**Scientist:** How can a small helical protein cover a site where greasy side chains sit among amides and charges of both signs? That is the problem on YbaQ, an HTH-type transcriptional regulator from Lentisphaerota.

The target sequence: MSDKEMKEVYPACRVEERKVCPSHPGGILKRQYLDELHITISDFAAGIDVSRKAVSSIVNERKSVTPEMALRFAAALKTTPQFWINLQSNYDLWKAAHKDPTFLEKISKIAAVW

The starting 73-residue minibinder: SEEEVEEAAEEFEEPGGAEAAAEKLIKLAGADDEEAQHLLFHRVMAKVNQKGGVNDRDFSKLRRAIRRILRRQ

Computed backbone of the complex, before any changes:
């Protein structure tokens, strides 16, 4: 099979191979949940018992979603904590893979013994 | 069911698959049950994210497809 046929049958399923950066969970929170539900940052923060600054920092993509915040988001929005953790992990992994991947060129194949 | 949510997510990943995924979602939720539609929307997008990540465009594509189908009904 040609490289073109392989790509069409097996599209890039791994996040680090995406051509476009996945969205930061803060952006997803704001645009896809809070805006759609007409909930302000201030009201959301009060509803999950954290400061407005804590939510605003995540929404503006200055801070990551921690496991504690993922639990709070999931409870408030009827989602799962794993959804928010996965959004953050995918964003971080993609960014690391595309920032400067040259360090990977030095890594030994010793872990591939199996 | 989780199987039907997984099938909708797989359909969404296909080129041009947002319409088909939206049709499955609306069939599962019911055209008149906005709460069920929102919950299933989240579950589908969570499955899509597990497969290879998501961005805002992915959410918008499915949301727009849902709206188009509901307008036709």

**Colleague:** Every structure here is computed, so each effect on binding is a prediction, not a measurement. The binder engages through helices 3 and 4 and their connecting loop. Each candidate carries binder substitutions made on the reference, the best design so far.

**Scientist:** What happens with L to N at position 39, A to K at 46 and F to A at 59?

**Colleague:** They are predicted to be harmless, but the reference stays. F59 lies against target I28, Q32 and F83, whereas alanine reaches only Q32. Binder K46 and M45 now cover target F83, perhaps compensating.

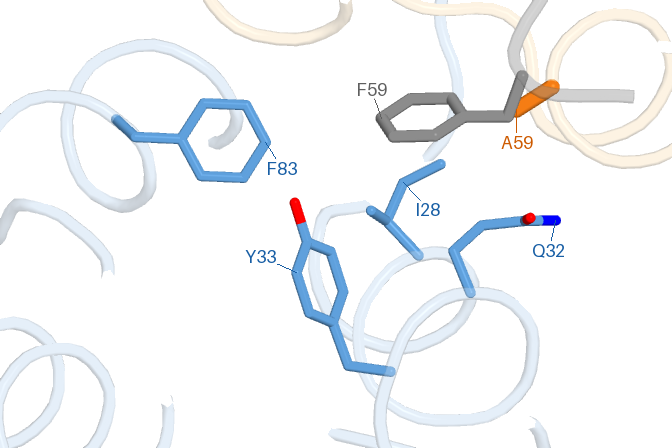
F to A at 59 beside target I28, Q32 and F83, with the old side chain gray, the new orange and target residues blue. The close-ups each come from a single predicted structure, whose polar contacts are dashed; the discussion ignores those that don't recur across predictions.

**Scientist:** And A to V at position 8, N to A at 49 and Q to E at 50?

**Colleague:** A large predicted loss. A49 keeps a backbone hydrogen bond to target N90 but gives up asparagine's side-chain bond there and its contact with target L87. That may matter, since contacts at the other two positions are unchanged.

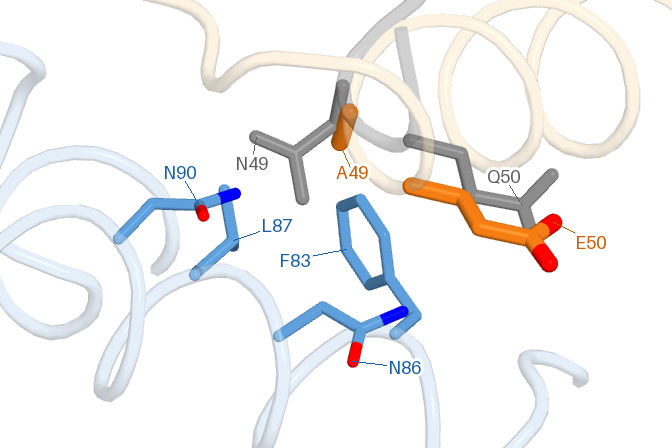
N to A at 49 and Q to E at 50, near target N86, L87 and N90.

**Scientist:** What about E to L at position 13 and N to T at 55?

**Colleague:** No appreciable change is predicted, so neither is kept. Position 13 has no lasting contact either way, and threonine skims the same target residues as asparagine.

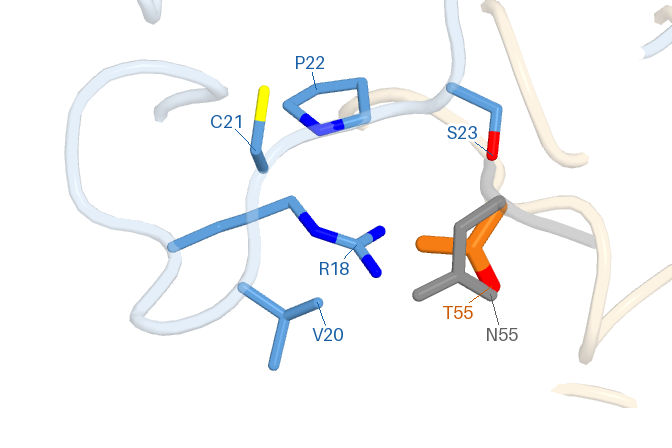
N to T at 55, near target V20, C21 and P22.

**Scientist:** N to I at position 55, with R to L at 63?

**Colleague:** The pair is predicted to be very harmful. No reliable binding arrangement emerges, though leucine cannot reproduce R63's hydrogen bond to target Q32 or its salt bridge to target E36.

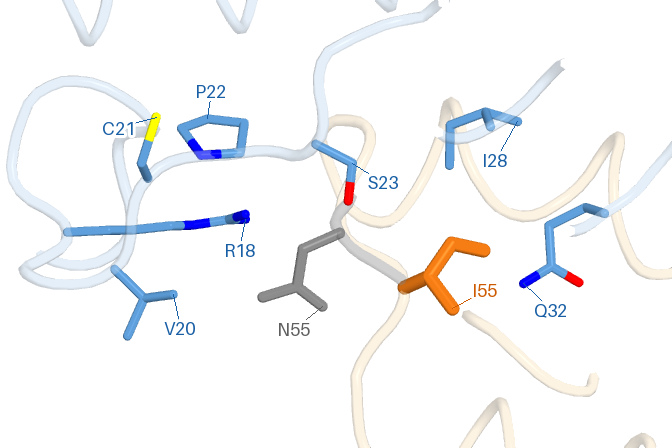
N to I at 55, near target P22, S23 and I28.

**Scientist:** How do V to I at position 54 and R to N at 63 fare?

**Colleague:** They are predicted to destabilize the complex greatly. I54 keeps the backbone bond to target S23 and adds contact with target F83 and L87, but N63 loses the bridge to target E36, which may outweigh that packing.

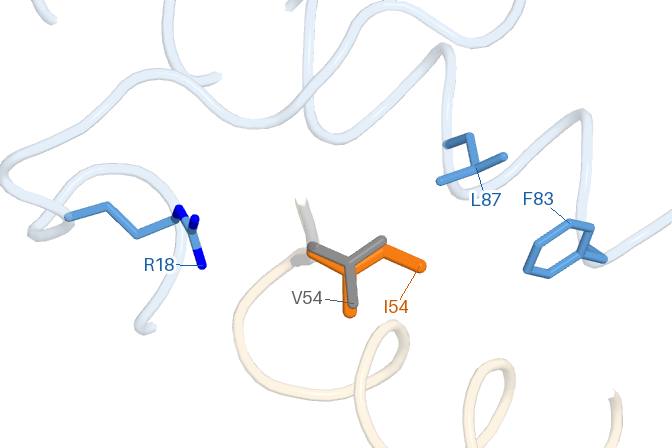
V to I at 54, near target F83 and L87.

**Scientist:** Take V to M at position 54, D to N at 56 and D to W at 58.

**Colleague:** The predicted loss is large. M54 reaches target L87 and N56 still makes hydrogen bonds, but the aspartates' salt bridges to target R31 and R18 disappear. Losing negative charge beside these arginines is a plausible cause.

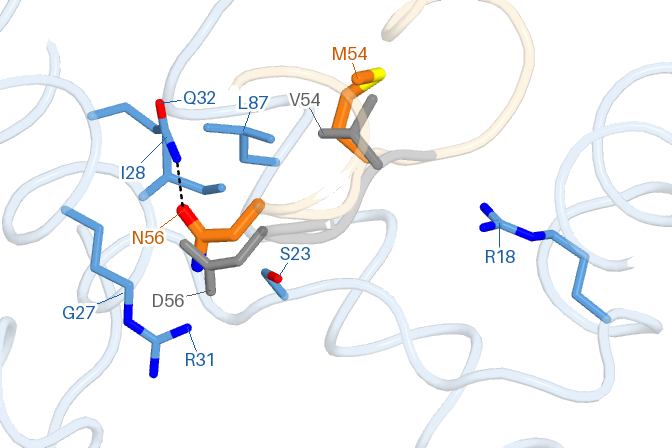
D to N at 56 and V to M at 54, near target S23, R31 and L87.

**Scientist:** And H to R at position 42, A to T at 46 and G to T at 52?

**Colleague:** Very harmful, by prediction. H42 hydrogen-bonds to target Y33 and rests on target T79 and F83; arginine merely leans on Y33. Binder E35 also loses its bridge to target K78. T46's closer contact with target F83 and T52's retained backbone bond apparently cannot compensate.

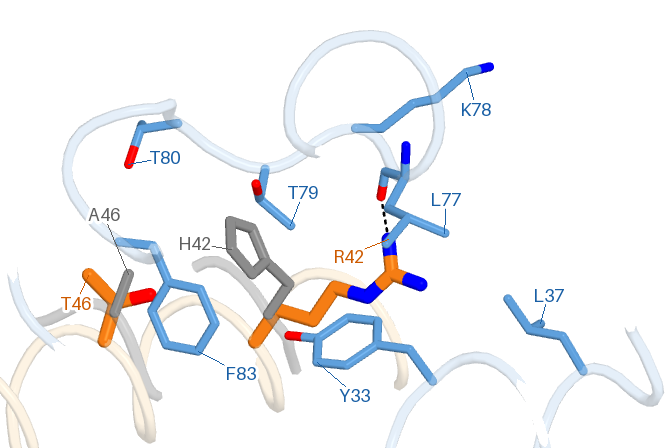
H to R at 42 and A to T at 46, near target Y33, T79 and F83.

**Scientist:** N to S at position 49, with R to H at 63?

**Colleague:** They bring a large predicted loss. Serine retains only the backbone bond to target N90, and histidine grazes target E36 without a salt bridge. Both may be too short.

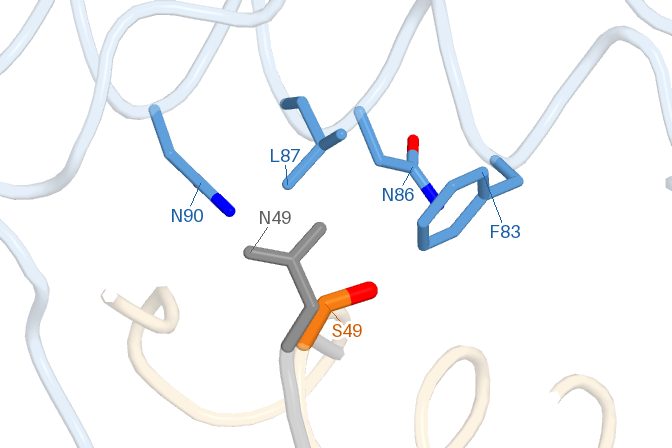
N to S at 49, near target L87 and N90.

**Scientist:** What about N to V at position 49, N to T at 55 and S to R at 60?

**Colleague:** A predicted gain, and all three enter the reference. V49 trades a side-chain hydrogen bond to target N90 for packing across target F83, N86 and L87, a largely nonpolar patch that plausibly suits valine. T55 and R60 remain peripheral. Binder G52 switches its backbone bond from target R18 to N90, and binder D58 loses its salt bridge. No single contribution is isolated.

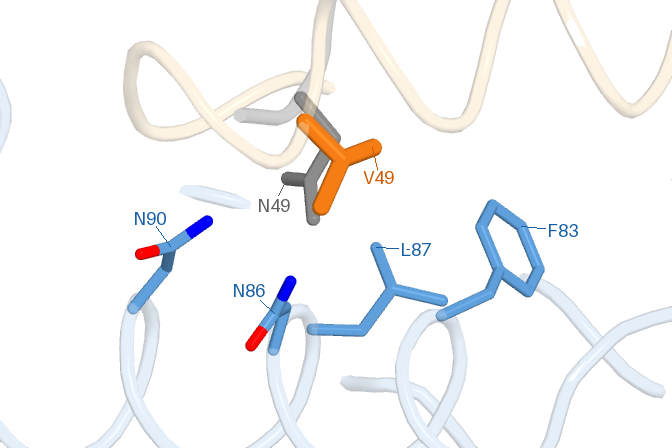
N to V at 49, near target F83, N86 and L87.

**Scientist:** E to M at position 35, D to K at 56 and F to L at 59?

**Colleague:** These are predicted to destabilize the complex severely, leaving its geometry uncertain. Two acids that paired with target K78 and R31 are gone, and K56 might repel that arginine.

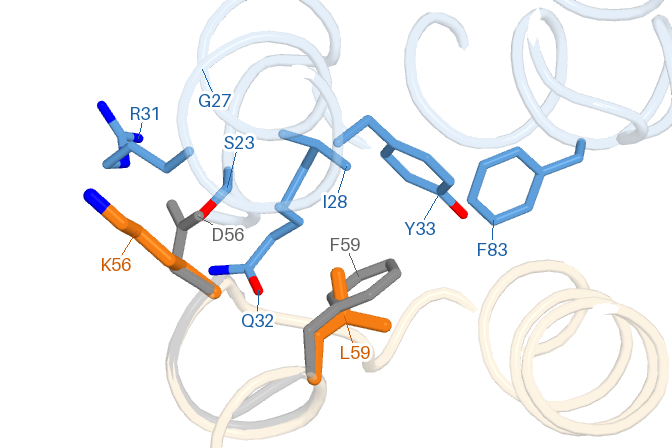
D to K at 56 and F to L at 59, overlaid on the reference pose near target I28, R31 and F83.

**Scientist:** Consider E to K at position 35, A to P at 46 and V to I at 49.

**Colleague:** A large loss is predicted, with no dependable placement. Proline may disrupt helix 3, and lysine puts a like charge where glutamate paired with target K78. Isoleucine's effect cannot be separated.

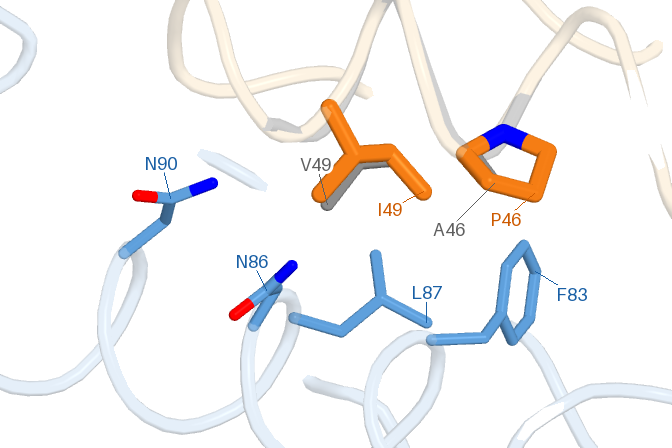
V to I at 49 and A to P at 46, near target F83 and L87.

**Scientist:** And M to D at position 45, V to I at 54 and T to E at 55?

**Colleague:** They are predicted to be very harmful, and no trustworthy contacts remain to explain why. M45 and T55 bordered nonpolar target residues, where acids could be costly to bury.

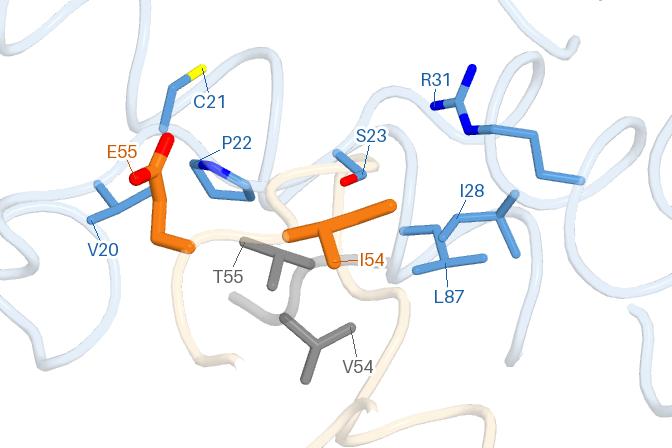
T to E at 55 and V to I at 54, overlaid on the reference pose near target P22, I28 and L87.

**Scientist:** E to Q at position 35, with V to K at 54?

**Colleague:** The predicted loss is steep. Position 35 loses its bridge to target K78, and 54 its backbone bond to target S23. Lysine has the same backbone groups as valine, so the loop may have shifted.

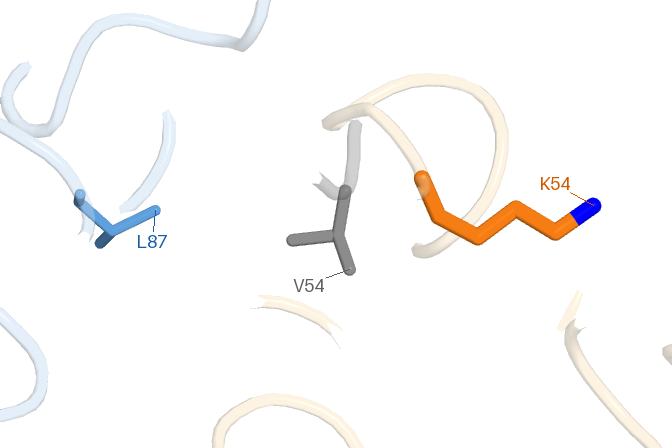
V to K at 54, near target L87.

**Scientist:** How about A to R at position 46 and G to S at 52?

**Colleague:** They are predicted to destabilize the complex strongly. Contacts explain little: R46 adds packing against target T80 and F83, S52 keeps the backbone bond to target N90, and binder H42 swaps hydrogen-bond partners. The loop may need glycine's flexibility.

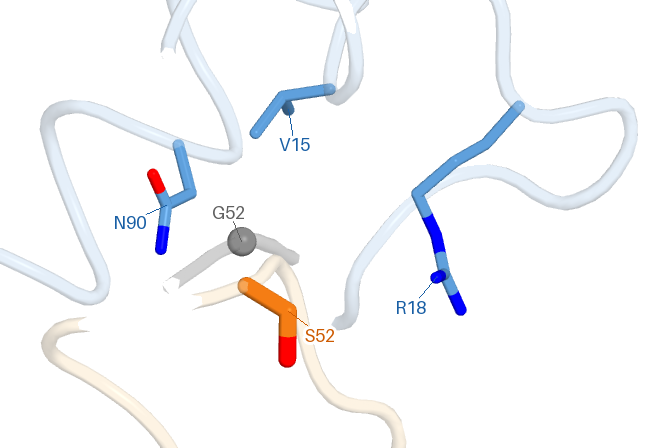
G to S at 52, near target V15, R18 and N90.

**Scientist:** A to V at position 46 and R to Q at 63?

**Colleague:** A large predicted loss. V46 sits more snugly on target F83, but Q63 forfeits arginine's bonds to target Q32 and E36, the likelier cause.

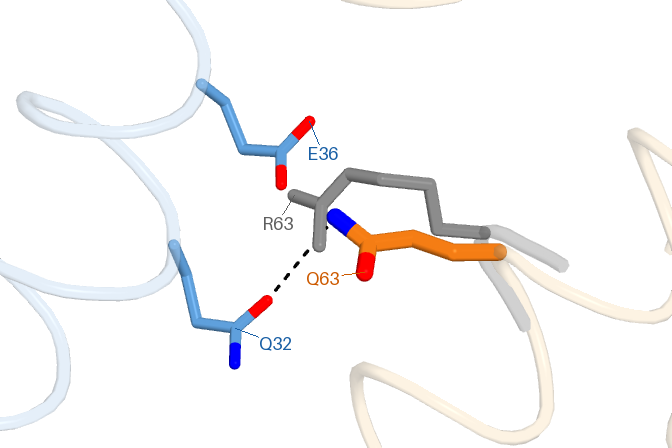
R to Q at 63, near target Q32 and E36.

**Scientist:** What of H to D at position 38 and M to F at 45?

**Colleague:** The pair is predicted to be harmful. Position 38 still lacks a lasting partner and 45 still only brushes target F83, so the contacts offer no clear reason.

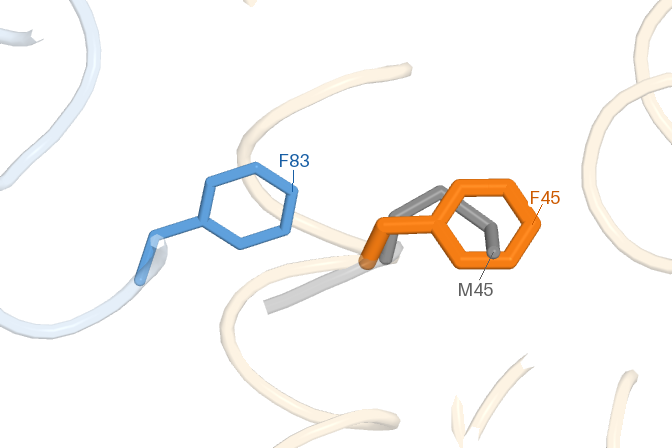
M to F at 45, near target F83.

**Scientist:** H to L at position 38, D to F at 56 and R to T at 60?

**Colleague:** Together they give a large predicted loss. F56 rests against target R31 and Q32 but lacks aspartate's salt bridge and side-chain hydrogen bonds. T60's new bond to target Q32 seems insufficient, and L38 finds no regular partner.

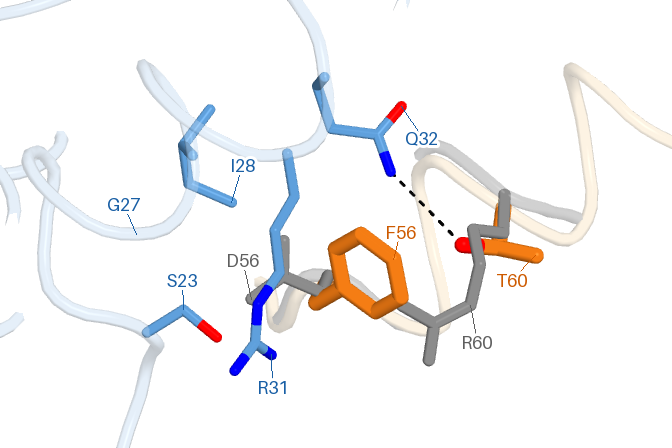
D to F at 56 and R to T at 60, near target S23, R31 and Q32.

**Scientist:** And E to L at position 13, with H to Y at 38?

**Colleague:** They are predicted to stabilize the complex, and both are kept. Where histidine had no lasting contact, Y38 lies against target L37 and L77 and hydrogen-bonds to the latter's backbone. L13 only grazes target V9, so tyrosine's ring and hydroxyl are the likelier explanation, though it is not tested alone.

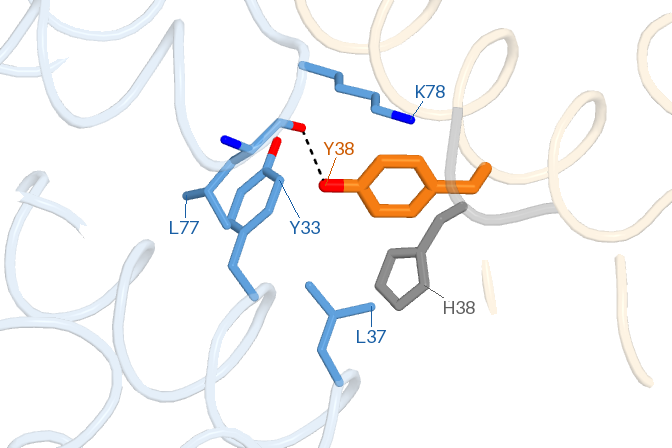
H to Y at 38, near target L37 and L77.

**Scientist:** Which design is best overall?

**Colleague:** The one carrying L13, Y38, V49, T55 and R60, a predicted gain over the start with a confidently modeled interface.

Its sequence: SEEEVEEAAEEFLEPGGAEAAAEKLIKLAGADDEEAQYLLFHRVMAKVVQKGGVTDRDFRKLRRAIRRILRRQ

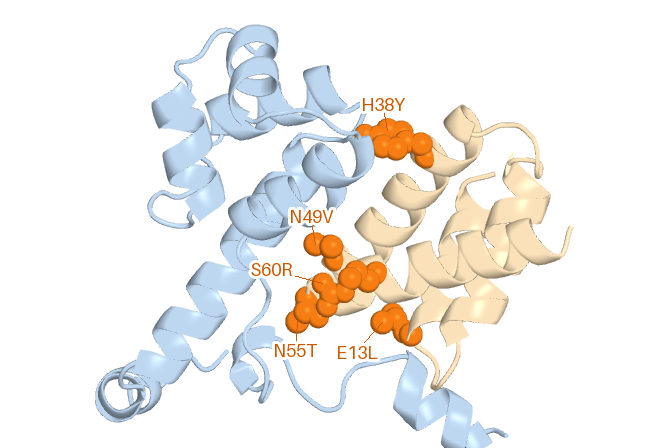
The final complex, with the target pale blue, the binder pale orange and side chains changed from the start as orange spheres.

**Scientist:** So what does this target want?

**Colleague:** On helix 3, the predictions favor tyrosine at 38 against the target's leucines and compact, nonpolar valine at 49 against target F83 and L87, while retaining histidine at 42. They also favor matched charges: acids at binder 35 and 56 for target K78 and R31, and arginine at 63 for target E36, which binder R67 also engages. The binder's loop bonds through its backbone and fares best with G52, G53 and V54 intact. Binder F59 adds packing but appears replaceable when other residues compensate.

Because the substitutions come in groups, these preferences are inferences. They argue against removing those three charge pairs, putting proline in helix 3, adding charge at 54 or 55, or accepting extra packing at the price of the polar bonds at 56 and 63.